The target was the GIY-YIG domain of UvrABC system protein C from Dichelobacter nodosus.

Target sequence: TLSGVYQMRDQNGTVLYVGKAKNLRQRLSHYFQKTGLSVKTRALMRAVYDIQTTSTPTEAEALLLENNLIKQYQPKFNI

Starting minibinder sequence: MSKAMRQALNYLREYLELVEKGDKEKAIKVMKAALRIMFKIAGEADEAEEAIEEFGLEELSLEDLKLSGNVPFLFLKSLIEKEEREQQ

The two are predicted to dock like this:
């Protein structure tokens, strides 16, 4: 399954963004938008080099992991 | 790596080449083929056509298609790497 938490990293391994998705449809919807991509999203996508995914048994665990990773890395593109 | 994963990866590579050439119509057809396979791999085949239509690929500029196309590729690559570790 492609559900869980993912980390987007640049070519130097710096964590740019941490995201959570329960399924593939939700995961991809952020990056395919009929109205066009935001400036911030375009900047993120230009910088991303690698995506690391981590599956979790439950959505509650995914939420906790996402929060912990955001606190740990303070990714530039998470607000 | 499964046959389905290999097929999807090949489509995503072709997609990126077509976007670079500016062949938007063919690129969209190839991306849809890749996405259908990816939804099947994820166990979400029933949602595939509705999701692909909702993504609105025809509405995206070539620039956005280029940027957006890399994301499915990286997610698929991550899944292949995980599967290969689990088979070790």
């Amino acid at each position: 399954t492609l559900s869980g938490v993912y980390q987007m990293r640049d070519q130097n391994g710096t964590v740019l963004y941490v995201g959570k998705a329960k399924n593939l449809r939700q995961r991809l919807s952020h990056y395919f938008q009929k109205t066009g991509l935001s400036v911030k999203t375009r900047a993120l996508m230009r910088a991303v080099y690698d995506i690391q995914t981590t599956s979790t048994p439950t959505e509650a665990e995914a939420l906790l992991l996402e929060n912990n990773l955001i606190k740990q890395y303070q990714p530039k593109f998470n607000i | 790596m499964s046959k389905a994963m290999r097929q999807a990866l090949n489509y995503l590579r072709e997609y990126l080449e077509l976007v670079e050439k500016g062949d938007k119509e063919k690129a969209i057809k190839v991306m849809k083929a890749a996405l259908r396979i990816m939804f099947k791999i994820a166990g979400e085949a029933d949602e595939a056509e509705e999701a692909i239509e909702e993504f609105g690929l025809e509405e995206l500029s070539l620039e956005d298609l280029k940027l957006s196309g890399n994301v499915p590729f990286l997610f698929l690559k991550s899944l292949i790497e995980k599967e290969e570790r689990e088979q070790q």

All structures and binding effects described here were computed, not measured.

Trial 1 introduced M31I, A51V, S68R and L74F into the starting binder, and predicted affinity fell sharply. Binder S68 had hydrogen-bonded to the backbone of target Y31, A51 had rested against target R25, and L74 against target residues 48–51. Larger side chains may have crowded these sites, but the complex could not be modelled reliably. The starting design remained the template, the design on which further mutations were made.

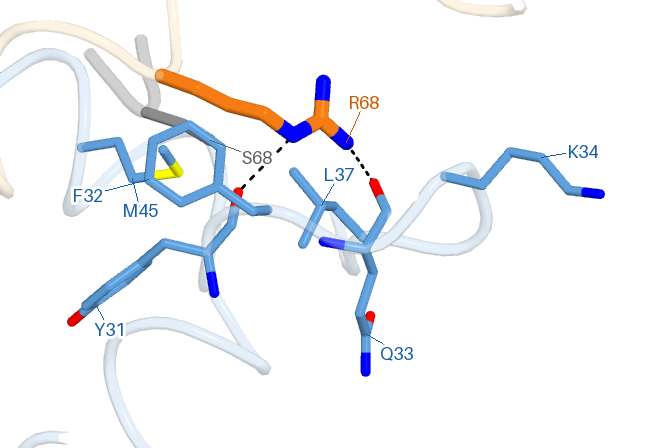
S68R near target Y31, F32 and L37, with the old side chain in gray, the new one in orange and target residues in blue. In every panel, a dashed line is a polar contact in that particular model; the text counts only contacts that most of the models share.

In trial 2, L60Y and S78N together raised predicted affinity. The loop leucine had only grazed target F32 and Q33, whereas tyrosine lay against both and hydrogen-bonded to the Q33 backbone. N78 preserved the serine's hydrogen bond to target T53 and added one to the I51 backbone, while binder K82 also bonded to T53. Both longer, polar side chains seemed able to reach exposed target backbone, although their contributions were not separated. This design became the template.

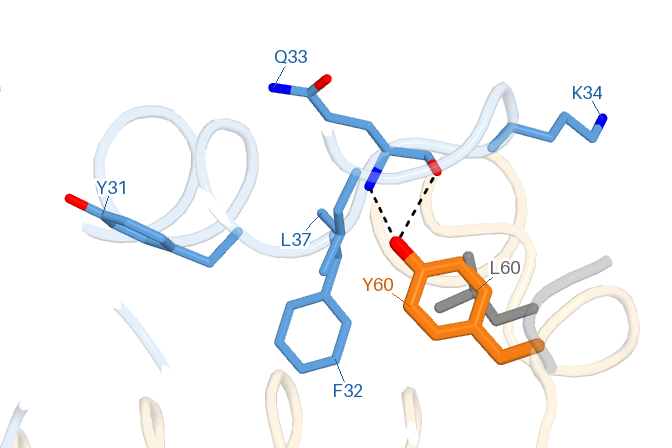
L60Y beside target F32, Q33 and L37.

Trial 3 combined L35T, F39M, S68N and L74I, and computed binding went down steeply. In helix 2, M39 lacked the phenylalanine's contact with target L24, and T35 lost a faint contact with target L28. N68 gave up the bond to the target Y31 backbone. I74 still covered target residues 48–51, so the loss more plausibly arose elsewhere.

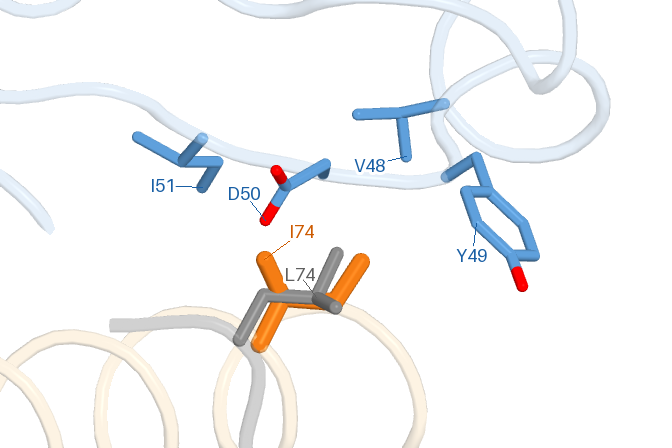
L74I beside target V48, Y49, D50 and I51.

The trial 4 pair, E59R and K82V, was predicted to be damaging. R59 gained a hydrogen bond to the backbone of target K34. Valine, short and nonpolar, could not reproduce the bonds from binder K82 to target T53, and binder F75 also lost touch with that residue. These losses may have outweighed the gain in the loop.

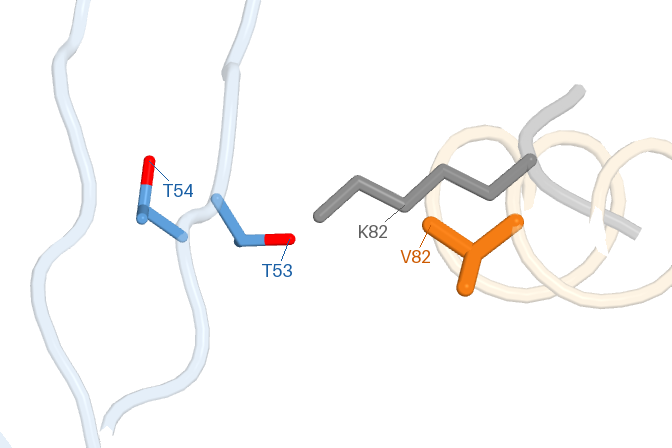
K82V near target T53 and T54.

With E59N and S68N in trial 5, predicted affinity fell. N59 also reached the target K34 backbone, but N68 exchanged the serine's contacts with target Y31 and F32 for one with M45. Farther along helix 4, binder N78 and K82 lost their bonds to the target backbone, suggesting that the helix had settled differently.

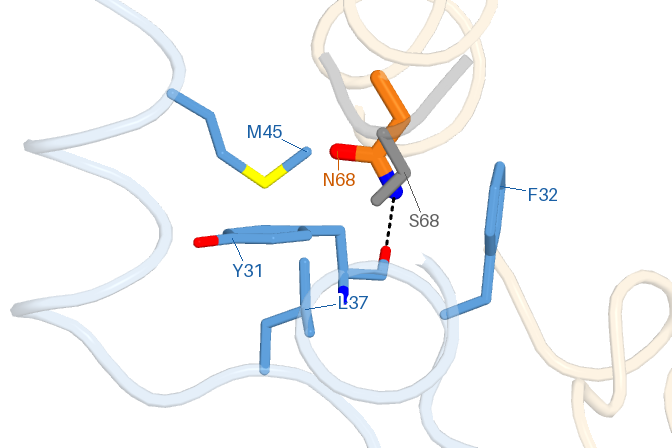
S68N among target Y31, F32, L37 and M45.

Trial 6 paired S68N with K82Q, and computed binding went down. N68 touched target F32 and M45 without bonding to Y31. Q82 retained a hydrogen bond to target T53, though not to its backbone, and the salt bridge between binder E63 and target R46 disappeared.

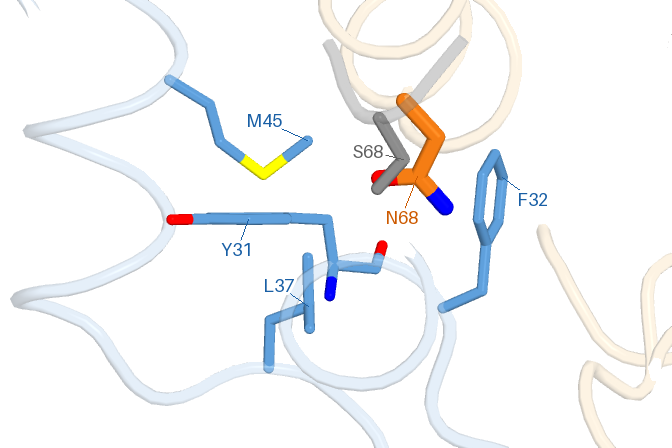
S68N with target Y31, F32, L37 and M45.

F55M and S68N, in trial 7, lowered predicted affinity. Binder F55 in helix 3 had spanned target L28, S29 and F32, whereas methionine reached only F32, and binder F39 and F75 took up contact with L28. Here N68 did bond to the target Y31 backbone, so loss of that bond could not explain every setback involving asparagine.

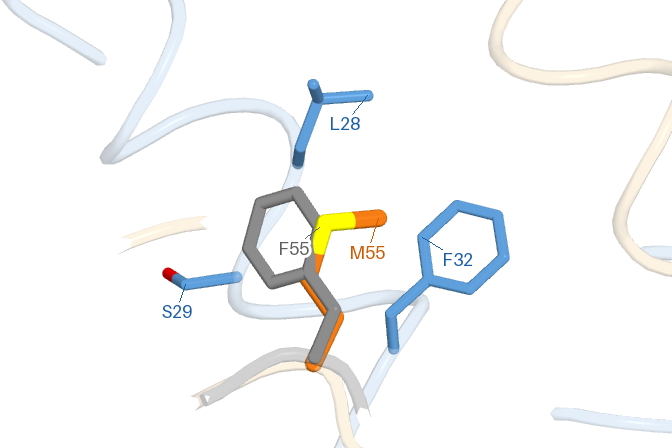
F55M facing target L28, S29 and F32.

Trial 8 made E44Q, E53K, F55M and S68L, a set predicted to be damaging. Binder E44 had hydrogen-bonded to the backbone of target L24 and R25, at the start of a helix, where free amide groups suit a carboxylate. Neutral Q44 held only the L24 bond. L68 traded its backbone bond for nonpolar contact with target Y31, F32 and L37. M55 lost target S29, and K53 stayed peripheral.

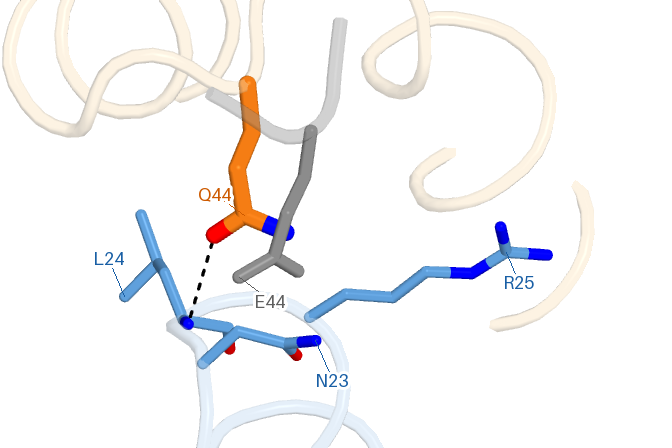
E44Q beside target N23, L24 and R25.

Predicted affinity fell substantially in trial 9, which carried E44R, F75I, K77R and K82Q. R44 lost the glutamate's backbone bonds and brought positive charge near target R25. The ring of binder F75 had touched target Y6, R27, I51 and T53, but the smaller isoleucine met only L28. Q82 merely brushed target T53, and position 77 had no consistent partner before or after. Positions 44 and 75 were the likeliest sources of the loss.

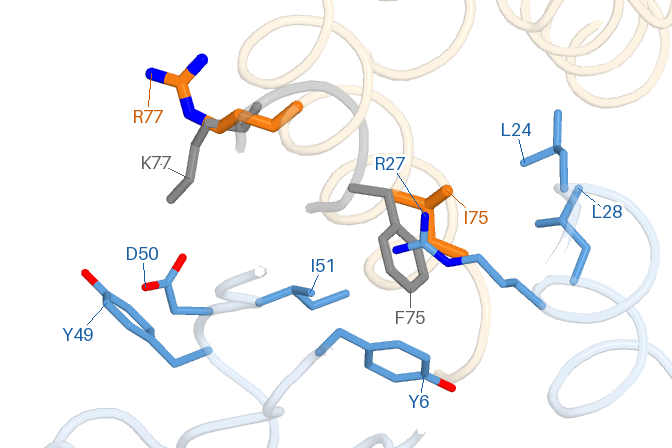
F75I and K77R with target Y6, R27, L28, D50 and I51.

In trial 10, E53V and E54A brought computed binding down. Binder E53 had scarcely reached target K34, but E54 had formed a salt bridge with target R25 that alanine could not replace. Binder E47 also lost contact with R25, consistent with this arginine favoring acidic neighbors.

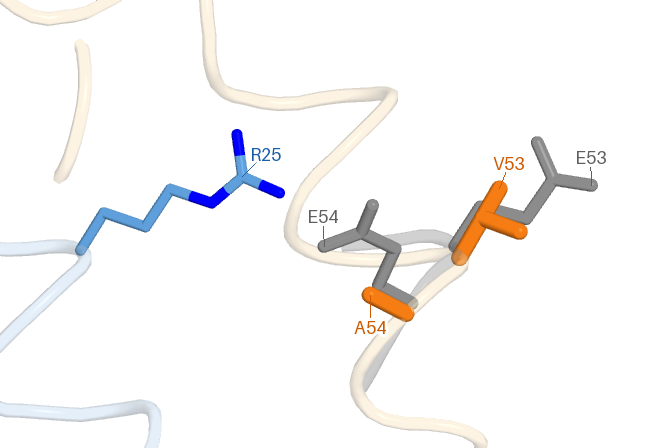
E54A and E53V near target R25.

Trial 11 tested E44F, E47S, E54Q and E59R, which were predicted to be severely damaging. No dependable bound structure emerged, so new contacts could not be assigned. The mutations removed the carboxylates with which binder E47 and E54 had paired with target R25, along with the backbone-binding one of E44, probably dismantling the polar side of the interface.

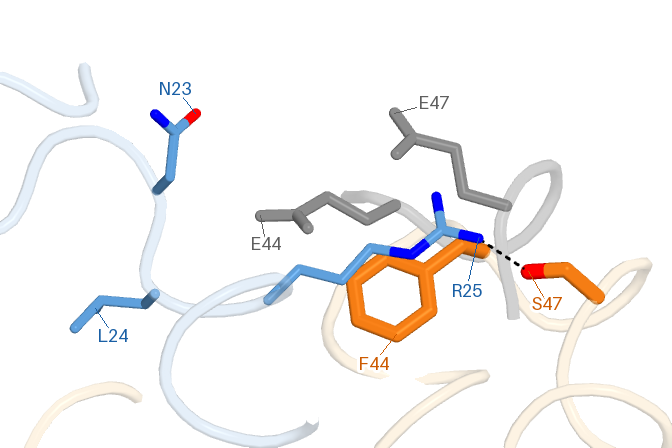
E44F and E47S near target N23, L24 and R25.

For F39W, A42L, A51E and F55L in trial 12, computed binding went far down. E51 formed a salt bridge with target R25, but the bulkier W39 and L42 touched R25 instead of L24, and the unchanged binder E44 lost its hold on target N23 and L24. L55 retained only target F32. Added bulk may have displaced the binder from the start of the target helix.

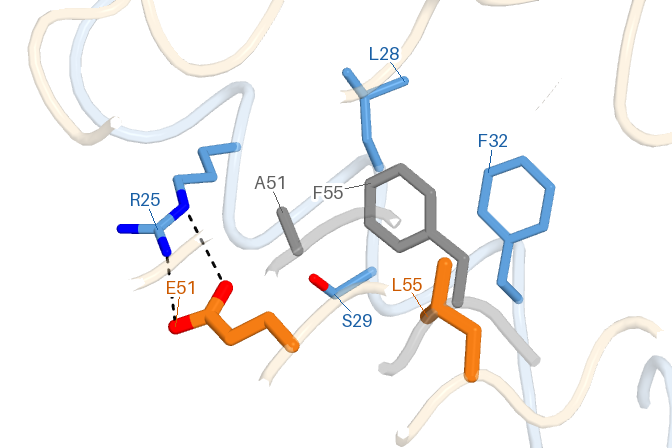
F55L and A51E with target R25, L28, S29 and F32.

Trial 13 combined A51E with F55K, and predicted affinity dropped sharply. This time E51 left target R25 and only skimmed S29. K55 hydrogen-bonded to S29 but no longer covered target L28, while binder F39 and A42 both lost target L24. Charged side chains seemed poorly suited to this partly nonpolar surface.

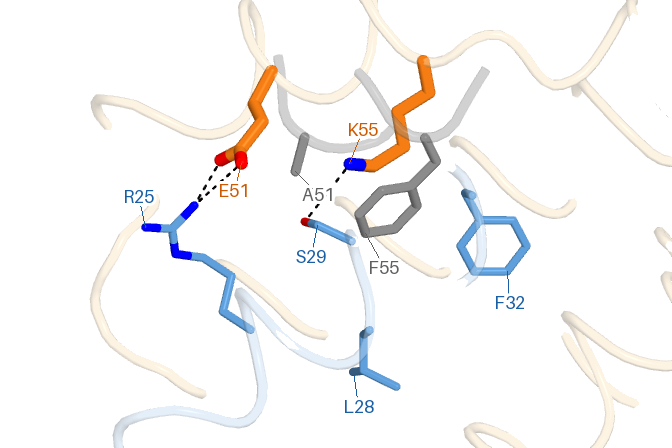
F55K and A51E with target R25, L28, S29 and F32.

Trial 14 introduced F55M, G69F, K82Q and E83K, and the combination was predicted to be advantageous. M55 touched only target F32, Q82 gave up the hydrogen bonds to target T53, and neither F69 nor K83 had a lasting partner, so the mutated residues' own contacts did not explain the gain. Elsewhere, binder F39 reached target L28 and Y60 extended over target G36 and L37. Replacing glycine may have steadied helix 4, but no mutation was isolated, and F55M and K82Q had both appeared in designs that fared worse. This design became the template.

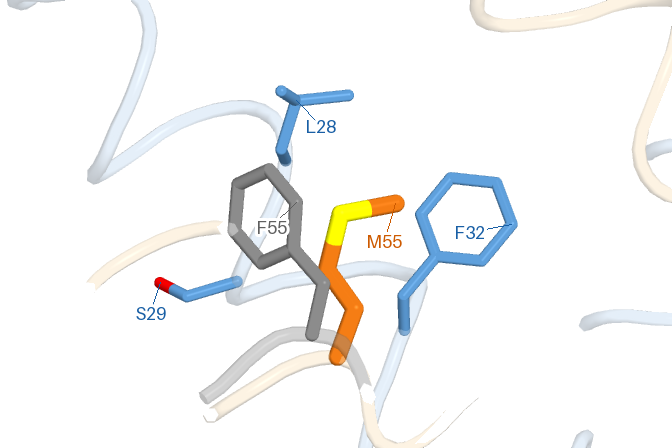
F55M beside target L28, S29 and F32.

With M38F and E53D in trial 15, predicted affinity fell. F38 in helix 2 made firmer contact with target L24 than methionine had, and D53 remained marginal near target K34. However, binder Y60 and V71 both lost target F32, suggesting that a closer fit on one side came at the expense of the other.

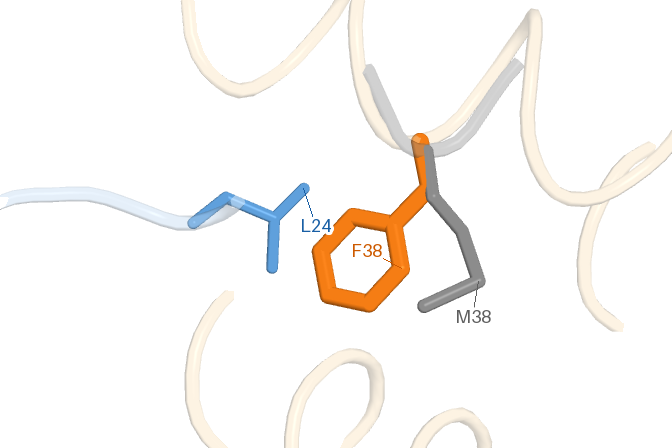
M38F next to target L24.

Trial 16 made E44W and Y60E, and computed binding went down drastically. The bound arrangement was too uncertain for contacts to be read. Tryptophan lacked the carboxylate that had engaged the backbone of target L24 and R25, and glutamate lacked the ring that had covered target F32, G36 and L37. Either change could have been responsible.

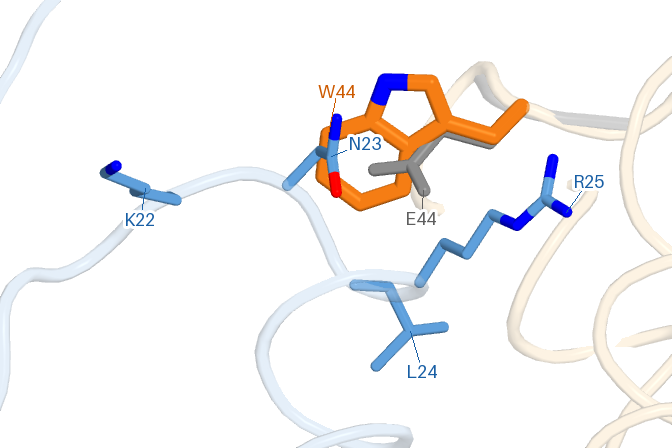
E44W, laid onto the earlier design's pose, near target N23, L24 and R25.

The best design was the template from trial 14, carrying L60Y and S78N from trial 2 together with F55M, G69F, K82Q and E83K. Its predicted binding was much better than that of the starting design, and its interface was modelled with confidence.

Final sequence: MSKAMRQALNYLREYLELVEKGDKEKAIKVMKAALRIMFKIAGEADEAEEAIEEMGLEEYSLEDLKLSFNVPFLFLKNLIEQKEREQQ

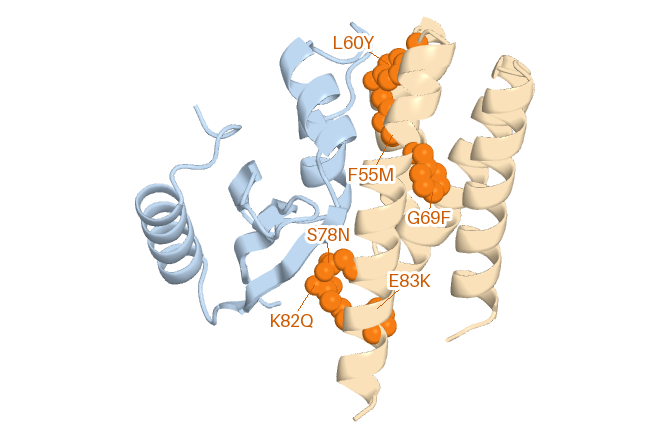
The final complex, with the target in pale blue, the binder in pale orange and side chains differing from the start as orange spheres.

Overall, the predictions favored a binder that combined an acidic patch with broad nonpolar coverage. Glutamate at binder position 44 engaged the backbone of target L24 and R25, while glutamates at 47, 50 and 54 surrounded R25. Nearby, the preferred residues were phenylalanine at 39, against target L24 and L28, and small alanines at 42 and 51. Target F32 was covered by phenylalanine or methionine at 55, a small serine at 68, and tyrosine at 60, which also bonded to the target Q33 backbone. In helix 4, hydrophobic L67, V71, P72, L74 and F75 covered the surface running from target L24 and Y31 to M45 and I51, flanked by salt bridges from D64 to target R42 and from K77 to target D50. Hydrogen bonds from position 82 to target T53 appeared dispensable.

Although mutations were always tested in combination, the predictions argued against replacing E44, neutralizing the acids around target R25, enlarging positions 42, 51 or 68, placing charge at 55, or removing the aromatic rings at 39, 60 and 75.